# Nanobody design against Robinsoniella acylphosphatase

Target, acylphosphatase from Robinsoniella (possibly one domain of the protein): MKVRKRLIILGTGSEKRLKPRLFFMAGKMGLSGWIINMSTGVLEAEFQGDERRIQKYIDRITAEYNLNMDNIRCELVEMDEADDGSLRIG

Starting nanobody, numbered sequentially like the target rather than by an antibody scheme: QVKLEESGGGSVQTGGSLRLTCAASGRTSIINVMGWFRQAPGKEREFVSGIRLLFGNAGYADSVKGRFTISRDNAKNTVDLQMNSLKPEDTAIYYCAASPRFHLYKAAERYDYWGQGTQVTVSS

Predicted complex (target, then binder):
Amino acid sequence: MKVRKRLIILGTGSEKRLKPRLFFMAGKMGLSGWIINMSTGVLEAEFQGDERRIQKYIDRITAEYNLNMDNIRCELVEMDEADDGSLRIG
Amino acid sequence: QVKLEESGGGSVQTGGSLRLTCAASGRTSIINVMGWFRQAPGKEREFVSGIRLLFGNAGYADSVKGRFTISRDNAKNTVDLQMNSLKPEDTAIYYCAASPRFHLYKAAERYDYWGQGTQVTVSS
């Protein structure tokens, strides 16, 4: 089932390569959406795709990039009117 | 804090074209999404098109896909709506809207800033 999820990833200021790594992994897993800086040390992302694949992505980035459940807020959101299947980084 | 001004409305015959412009001023750095809604007499305000300013990717209501094109000029803080192949059903007041949110919503209540509206009238 295709869904869209919004992630807020906290405490990212010390890892300068984290955003590109999160972007690369999302692309490998066939997700569309975007990742942007929200504020210093905070990333905002939205990913759209199969719900199980998004959950697998969250589990994988948590394990591989030394993140935990206190660093990631995740919520279901409505579809984005400009989603064209691309994945973008800002 | 953010002001939106529409221009380019008017009257045309069926099959004609119009170009709307929305100029943003004030604290424009907080805006991430801009778009167009319209309201015909007796109807609810409905989403027409929107654009993510950072990436330039755009969304369209099904009723206007292939006929309308949205574009932005970040240097001028403007967003344009090129409306081609106009139909009488396109007659409405067109409103520019903007949001600090990055998600491009269909729902009008998700937009924080609005213009005054510009009338578009398409005659048979």

All structures and binding effects here come from computation, not from measurement.

## CDR2 and CDR3 along the acidic loop

The first candidate, N57D + L104D, comes out far behind the starting design in the prediction and has no reliable pose. In the start, binder Asn57 hydrogen-bonds to the backbone of target Ala82 and rests against Arg88. Binder Leu104 hydrogen-bonds through its backbone to target Asp80 and Glu81, and packs against Glu81 and Ala82. Two new carboxylates near this acidic loop are probably repelled. The start remains the working design.

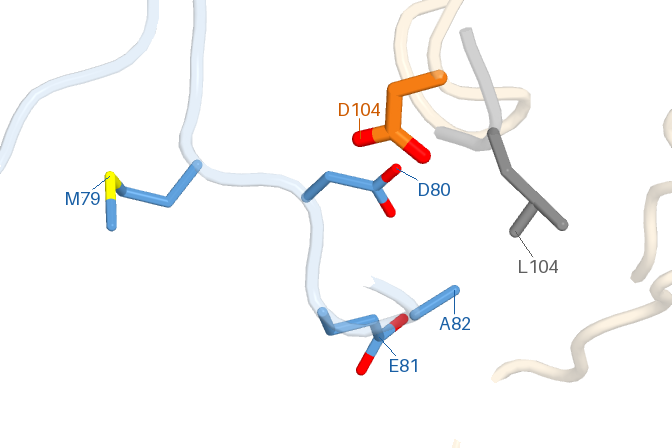
L104D beside target Met79, Asp80, Glu81 and Ala82, with the old side chain gray, the new one orange and target residues blue. Only one of the repeated predictions is pictured each time, with dashes for its possible hydrogen bonds; only those that persist from model to model count as bonds in the text.

With F55W + K106R, the modelled interface improves. In CDR2, Trp55 keeps the phenylalanine's packing against target Trp34, Ile36, Arg88 and Ile89, though it loses the Gly90 contact and a backbone hydrogen bond to Arg88. In CDR3, Arg106 still lies against target Glu81 and adds a salt bridge that lysine did not make. The broader ring, the new charge pair or both could be responsible. This becomes the working design.

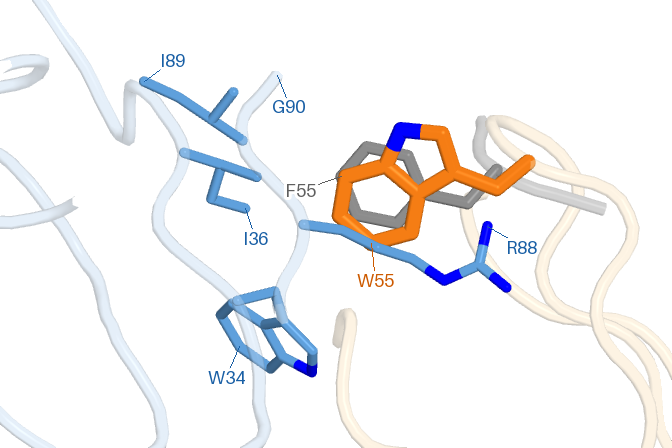
F55W among target Trp34, Ile36, Arg88, Ile89 and Gly90.

F102L + H103F + Y105W ranks far worse, with no trustworthy placement on the target. In the working design, binder Phe102 covers target Trp34 and Ile36, and binder Tyr105 leans on target Glu78. Between them, His103 hydrogen-bonds to target Glu46 and the backbone of Glu78 and Met79. A phenyl ring has no polar atoms to offer, which makes H103F a plausible culprit, though the three edits are not separated.

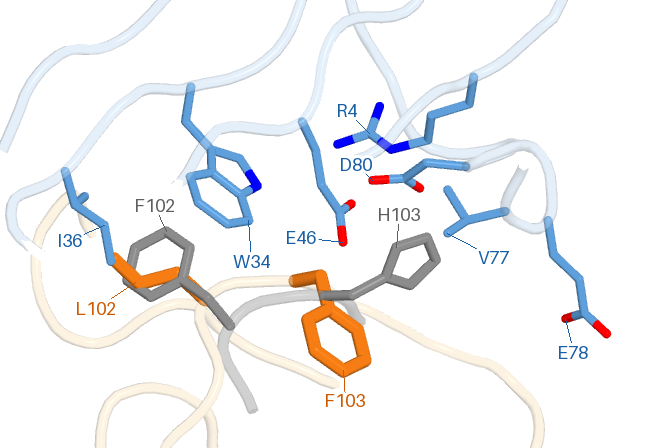
H103F and F102L near target Trp34, Ile36, Glu46, Glu78 and Asp80.

N57L + Y105L is far inferior by the score, and its pose is uncertain. Leucine at binder position 57 has no amide to offer the backbone of target Ala82, while at 105 it replaces the flat ring lying on target Glu78. Either loss could matter, and neither edit is kept.

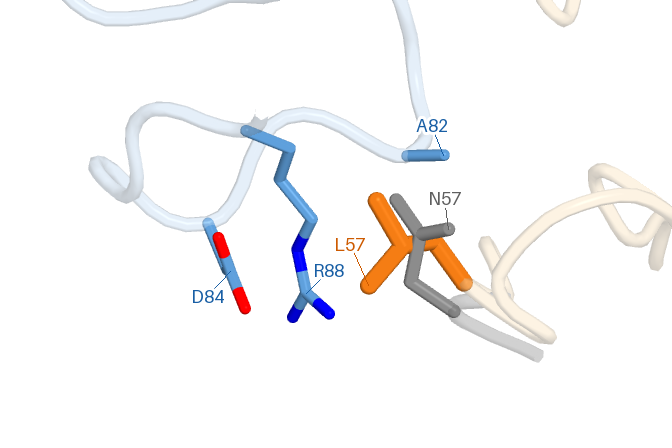
N57L beside target Ala82, Asp84 and Arg88.

## The Trp34 and Ile36 patch

F102L + A107G comes out ahead in the prediction. Binder Leu102 covers target Trp34 and Ile36 as phenylalanine did, while Gly107 gives up the alanine's faint contact with target Glu78. Nearby, binder Leu104 gains packing on target Ala82, and binder His103 loses it on target Val77. A smaller side chain and a more flexible backbone may help CDR3 settle. Both edits enter the working design, which also suggests that leucine alone was not the trouble in the earlier triple edit.

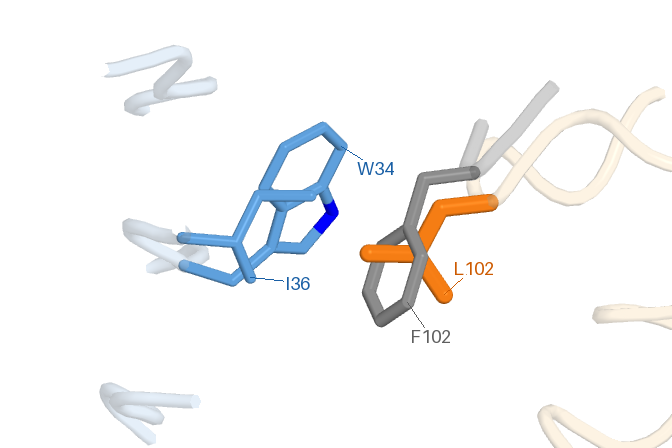
F102L against target Trp34 and Ile36.

Under G59N + L102V + R106N, the modelled interface deteriorates sharply, leaving no dependable pose. Binder Asn106 has no charge to replace the arginine's salt bridge with target Glu81. Valine at 102 may be too short for target Trp34 and Ile36, and Asn59 adds bulk where glycine only grazed target Glu81 and Ala82.

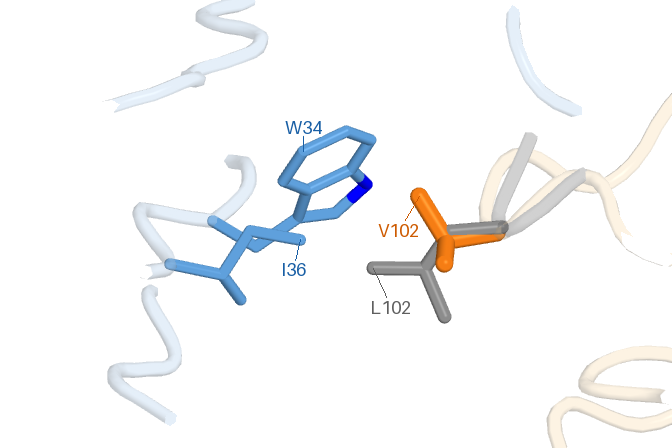
L102V by target Trp34 and Ile36, with the variant laid onto the earlier design's pose.

The next candidate, L102H + R110T, ranks worse than the working design. Binder His102 still packs against target Trp34 and Ile36, and binder His103 regains its contact with target Val77. Thr110, however, makes no lasting contact where arginine formed a salt bridge with target Glu78. That loss may explain the decline, as may a more polar ring on a hydrophobic patch.

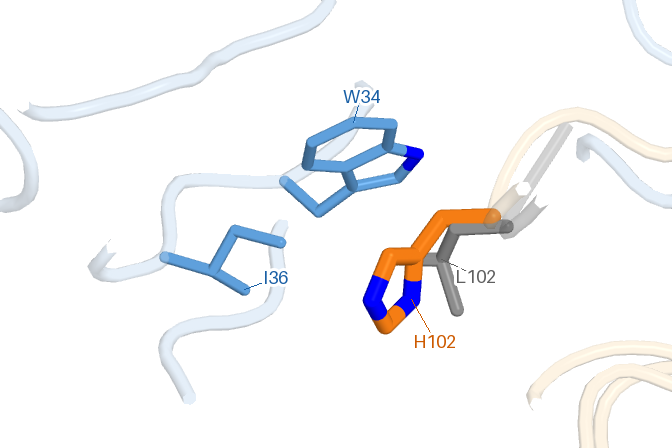
L102H against target Trp34 and Ile36.

W55F + L102F, which restores both original phenylalanines, is inferior by the score. Binder Phe55 recovers the contact with target Gly90 and the backbone hydrogen bond to Arg88, but no longer reaches Ile36. Binder Phe102 touches the same two target residues as leucine, while Leu104 loses its packing on target Ala82. Tryptophan and leucine stay, favored as a pair, with their separate shares unknown.

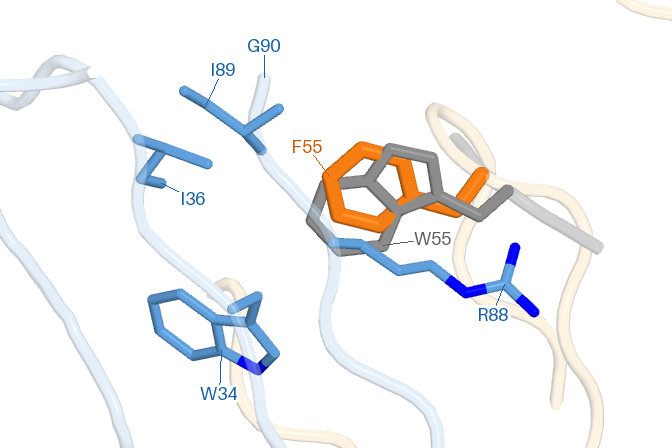
W55F among target Trp34, Ile36, Arg88, Ile89 and Gly90.

N57A + L102E falls far behind in the prediction, and the nanobody has no convincing pose. Binder Ala57 lacks the amide that bonds to the backbone of target Ala82. Glu102 brings a charge to target Trp34 and Ile36, where shedding its water would probably be costly.

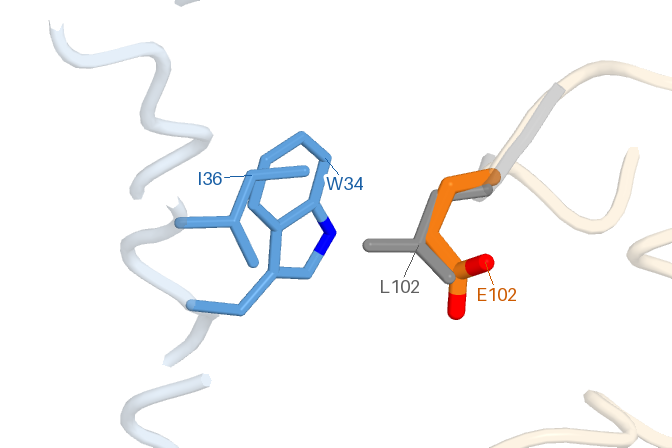
L102E beside target Trp34 and Ile36.

## CDR3 at Asp80 and Glu81, and its CDR2 neighbors

L102M + L104H ranks much worse, and its position on the target is unresolved. Methionine keeps binder position 102 hydrophobic for target Trp34 and Ile36, so it is the milder change chemically. Histidine replaces the leucine that packs on target Glu81 and Ala82, and a rigid polar ring there may disturb the backbone hydrogen bonds to target Asp80 and Glu81.

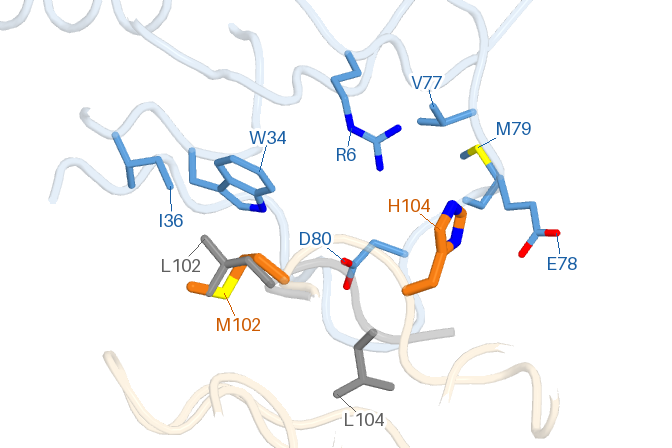
L104H and L102M near target Trp34, Ile36, Glu78, Met79 and Asp80, with the variant laid onto the earlier design's pose.

For A58T + L104R, the modelled interface deteriorates greatly and no firm pose emerges. Arginine at binder position 104 might seem a natural partner for target Asp80 and Glu81, but leucine engages them through its backbone and through packing, so fit may matter more than charge. Binder Thr58 also adds a branch where alanine only brushed target Glu81 and Ala82.

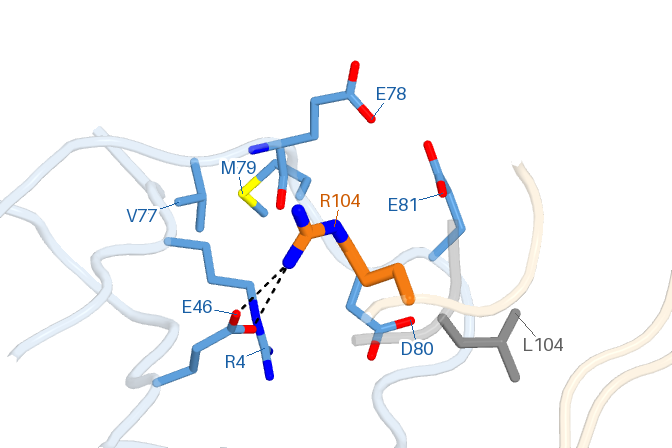
L104R near target Glu46, Glu78, Met79, Asp80 and Glu81.

W55F + H103R + R106K comes out far behind in the prediction, without a credible pose. Binder Phe55 and Lys106 both occurred in the starting design, which did have one, so suspicion falls on Arg103. Despite its complementary charge, arginine is probably too long to reproduce the histidine's bonds to target Glu46 and the backbone of Glu78 and Met79.

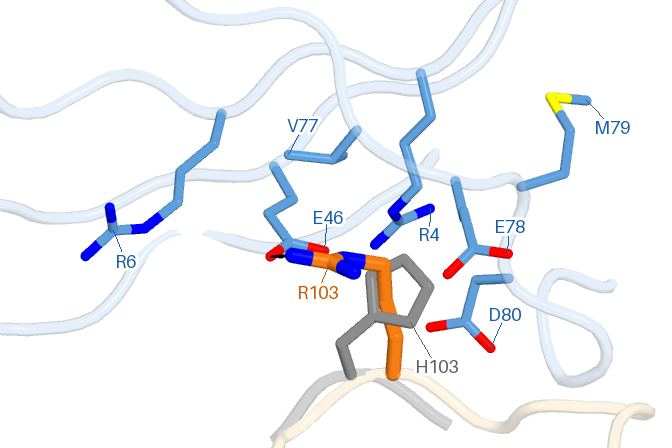
H103R among target Arg4, Arg6, Glu46, Glu78, Met79 and Asp80.

By the score, W55I + N57S is far inferior, and the complex cannot be placed with confidence. Binder Ile55 is hydrophobic but lacks the broad ring that spans target Trp34, Ile36, Arg88 and Ile89. Binder Ser57 can hydrogen-bond, yet may be too short to reach the backbone of target Ala82.

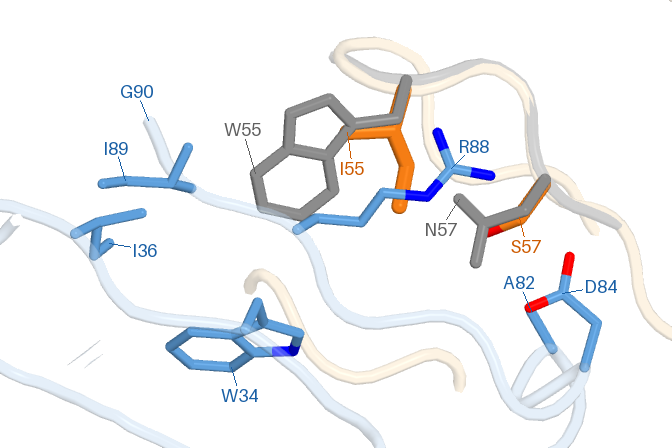
W55I and N57S near target Trp34, Ile36, Ala82, Arg88 and Ile89, with the variant laid onto the earlier design's pose.

L102K + L104H ranks far worse and also leaves the pose in doubt. Binder Lys102 brings a charge to the hydrophobic surface of target Trp34 and Ile36, while His104 again replaces the leucine against target Glu81 and Ala82. Both candidates carrying His104 lack a reliable pose, although each also changes position 102.

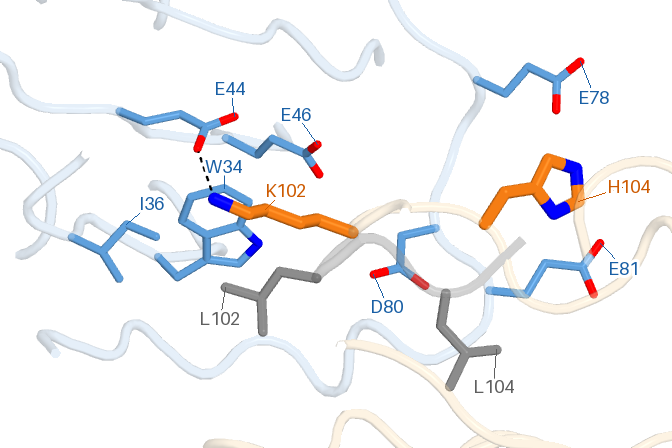
L102K and L104H near target Trp34, Ile36, Glu46, Asp80 and Glu81.

## Around Glu78, Ala82 and Glu46

With A58I + L102M + Y105I, the modelled interface deteriorates severely, though a pose survives. Binder Met102 touches target Trp34 but not Ile36. Ile105 still rests on target Glu78, and Ile58 only skims target Glu81 and Ala82.

The wider changes may matter more. Binder His103 loses its hydrogen bonds to target Glu46 and the Met79 backbone. Binder Asn57 trades its backbone bond to target Ala82 for packing there and bonds to Asp84 and Ser86, which apparently do not compensate.

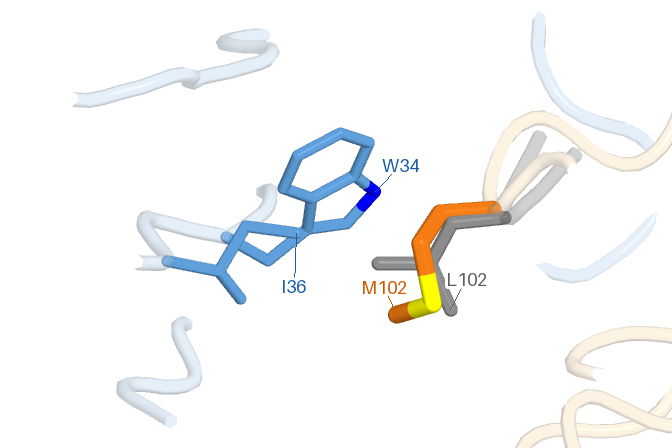
L102M beside target Trp34 and Ile36.

R52K + A58G + Y105F is superior by the score. Binder Lys52 keeps the salt bridge to target Asp80 and adds packing on Ala82, though it remains close to the like-charged target Arg4. Gly58 stays at the margin, and Phe105 packs on target Glu78 without needing the tyrosine hydroxyl.

Binder Leu102 also gains a backbone hydrogen bond to target Trp34, and His103 packs on target Val77 again. Slightly smaller side chains may let both loops seat more closely. All three edits join the working design, with no single one credited.

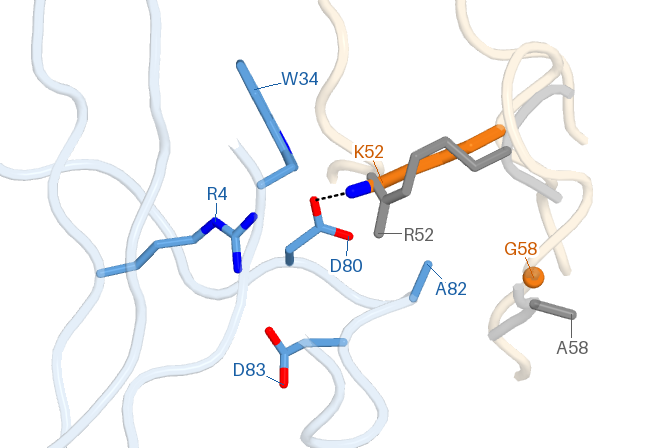
R52K and A58G near target Arg4, Trp34, Asp80, Ala82 and Asp83.

L102K + H103N + R110L lands far behind in the prediction, with no settled pose. Binder Lys102 again puts a charge by target Trp34 and Ile36, and Leu110 cannot form the arginine's salt bridge to target Glu78. Binder Asn103 is polar, but may not match the histidine ring's combination of packing and hydrogen bonding around target Glu46.

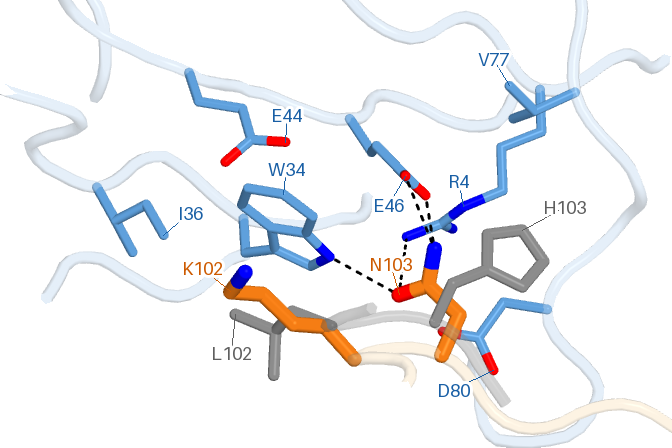
H103N and L102K near target Trp34, Ile36, Glu46, Val77 and Asp80.

G59S + R101T + L102A ranks much worse, and the nanobody shifts on the target. Binder Thr101 gives up the arginine's salt bridge to target Glu46 and hydrogen-bonds to Arg6 and Glu44 instead. Binder Ala102 still touches target Trp34 and Ile36, but its backbone bond moves from Trp34 to Glu44. Binder Ser59 makes no stable contact.

In the new pose, binder Phe105 meets target Arg6, and binder Arg110 pairs with target Glu75 while nearing the positive Arg6. Framework Phe47 leaves target Glu81, and binder Lys52 leaves target Asp80 and Ala82. This weaker modelled grip on the acidic loop probably outweighs the new contacts.

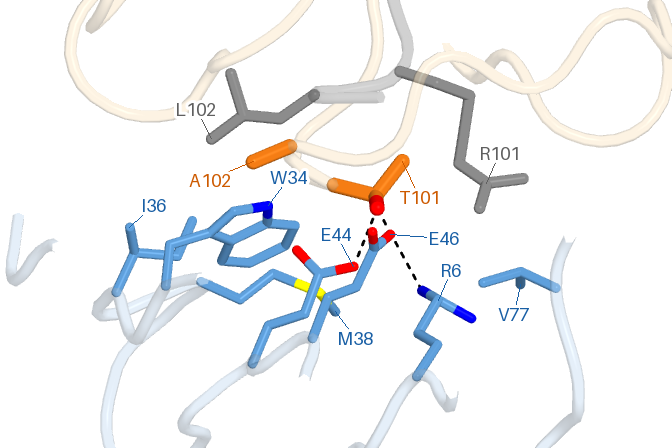
L102A and R101T near target Arg6, Trp34, Ile36, Glu44 and Glu46.

## The resulting complex

The best design carries R52K + F55W + A58G + F102L + Y105F + K106R + A107G. It ranks far better than the start, and its predicted interface is confident.

Final nanobody: QVKLEESGGGSVQTGGSLRLTCAASGRTSIINVMGWFRQAPGKEREFVSGIKLLWGNGGYADSVKGRFTISRDNAKNTVDLQMNSLKPEDTAIYYCAASPRLHLFRGAERYDYWGQGTQVTVSS

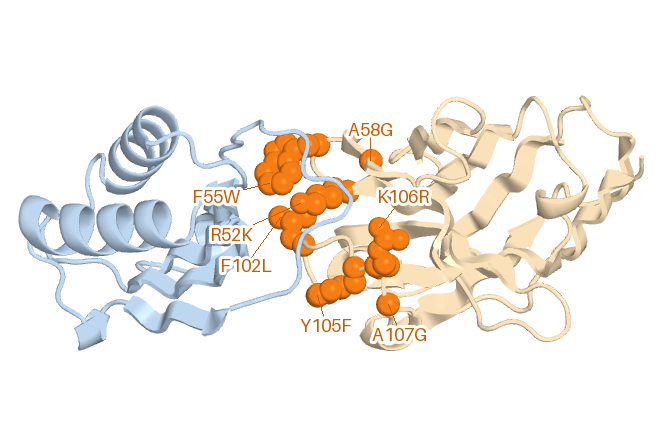
The whole final complex, with the target pale blue, the binder pale orange and side chains that differ from the start as orange spheres.

## What the predictions favor

On the target's hydrophobic patch at Trp34 and Ile36, the predictions favor a broad aromatic at binder position 55 together with leucine at 102. Candidates with charged, polar or shorter residues at 102, or with methionine, all rank worse, though always alongside other edits.

Along the target's acidic loop, they favor keeping binder His103 for its bonds to target Glu46 and the loop backbone, Leu104 against target Asp80 and Glu81, and Asn57 at target Ala82. Every candidate that replaces one of these three lacks a reliable pose. A ring at binder position 105 suits target Glu78, and framework Phe47 rests on target Glu81.

Positive charge is favored where it forms a specific pair: binder Lys52 with target Asp80, Arg101 with Glu46, Arg106 with Glu81 and Arg110 with Glu78. The predictions argue against acidic additions near the loop, arginine at binder position 103 or 104, and extra bulk at 58 or 59. Since every candidate combines edits, these preferences are inferred from patterns rather than established one residue at a time.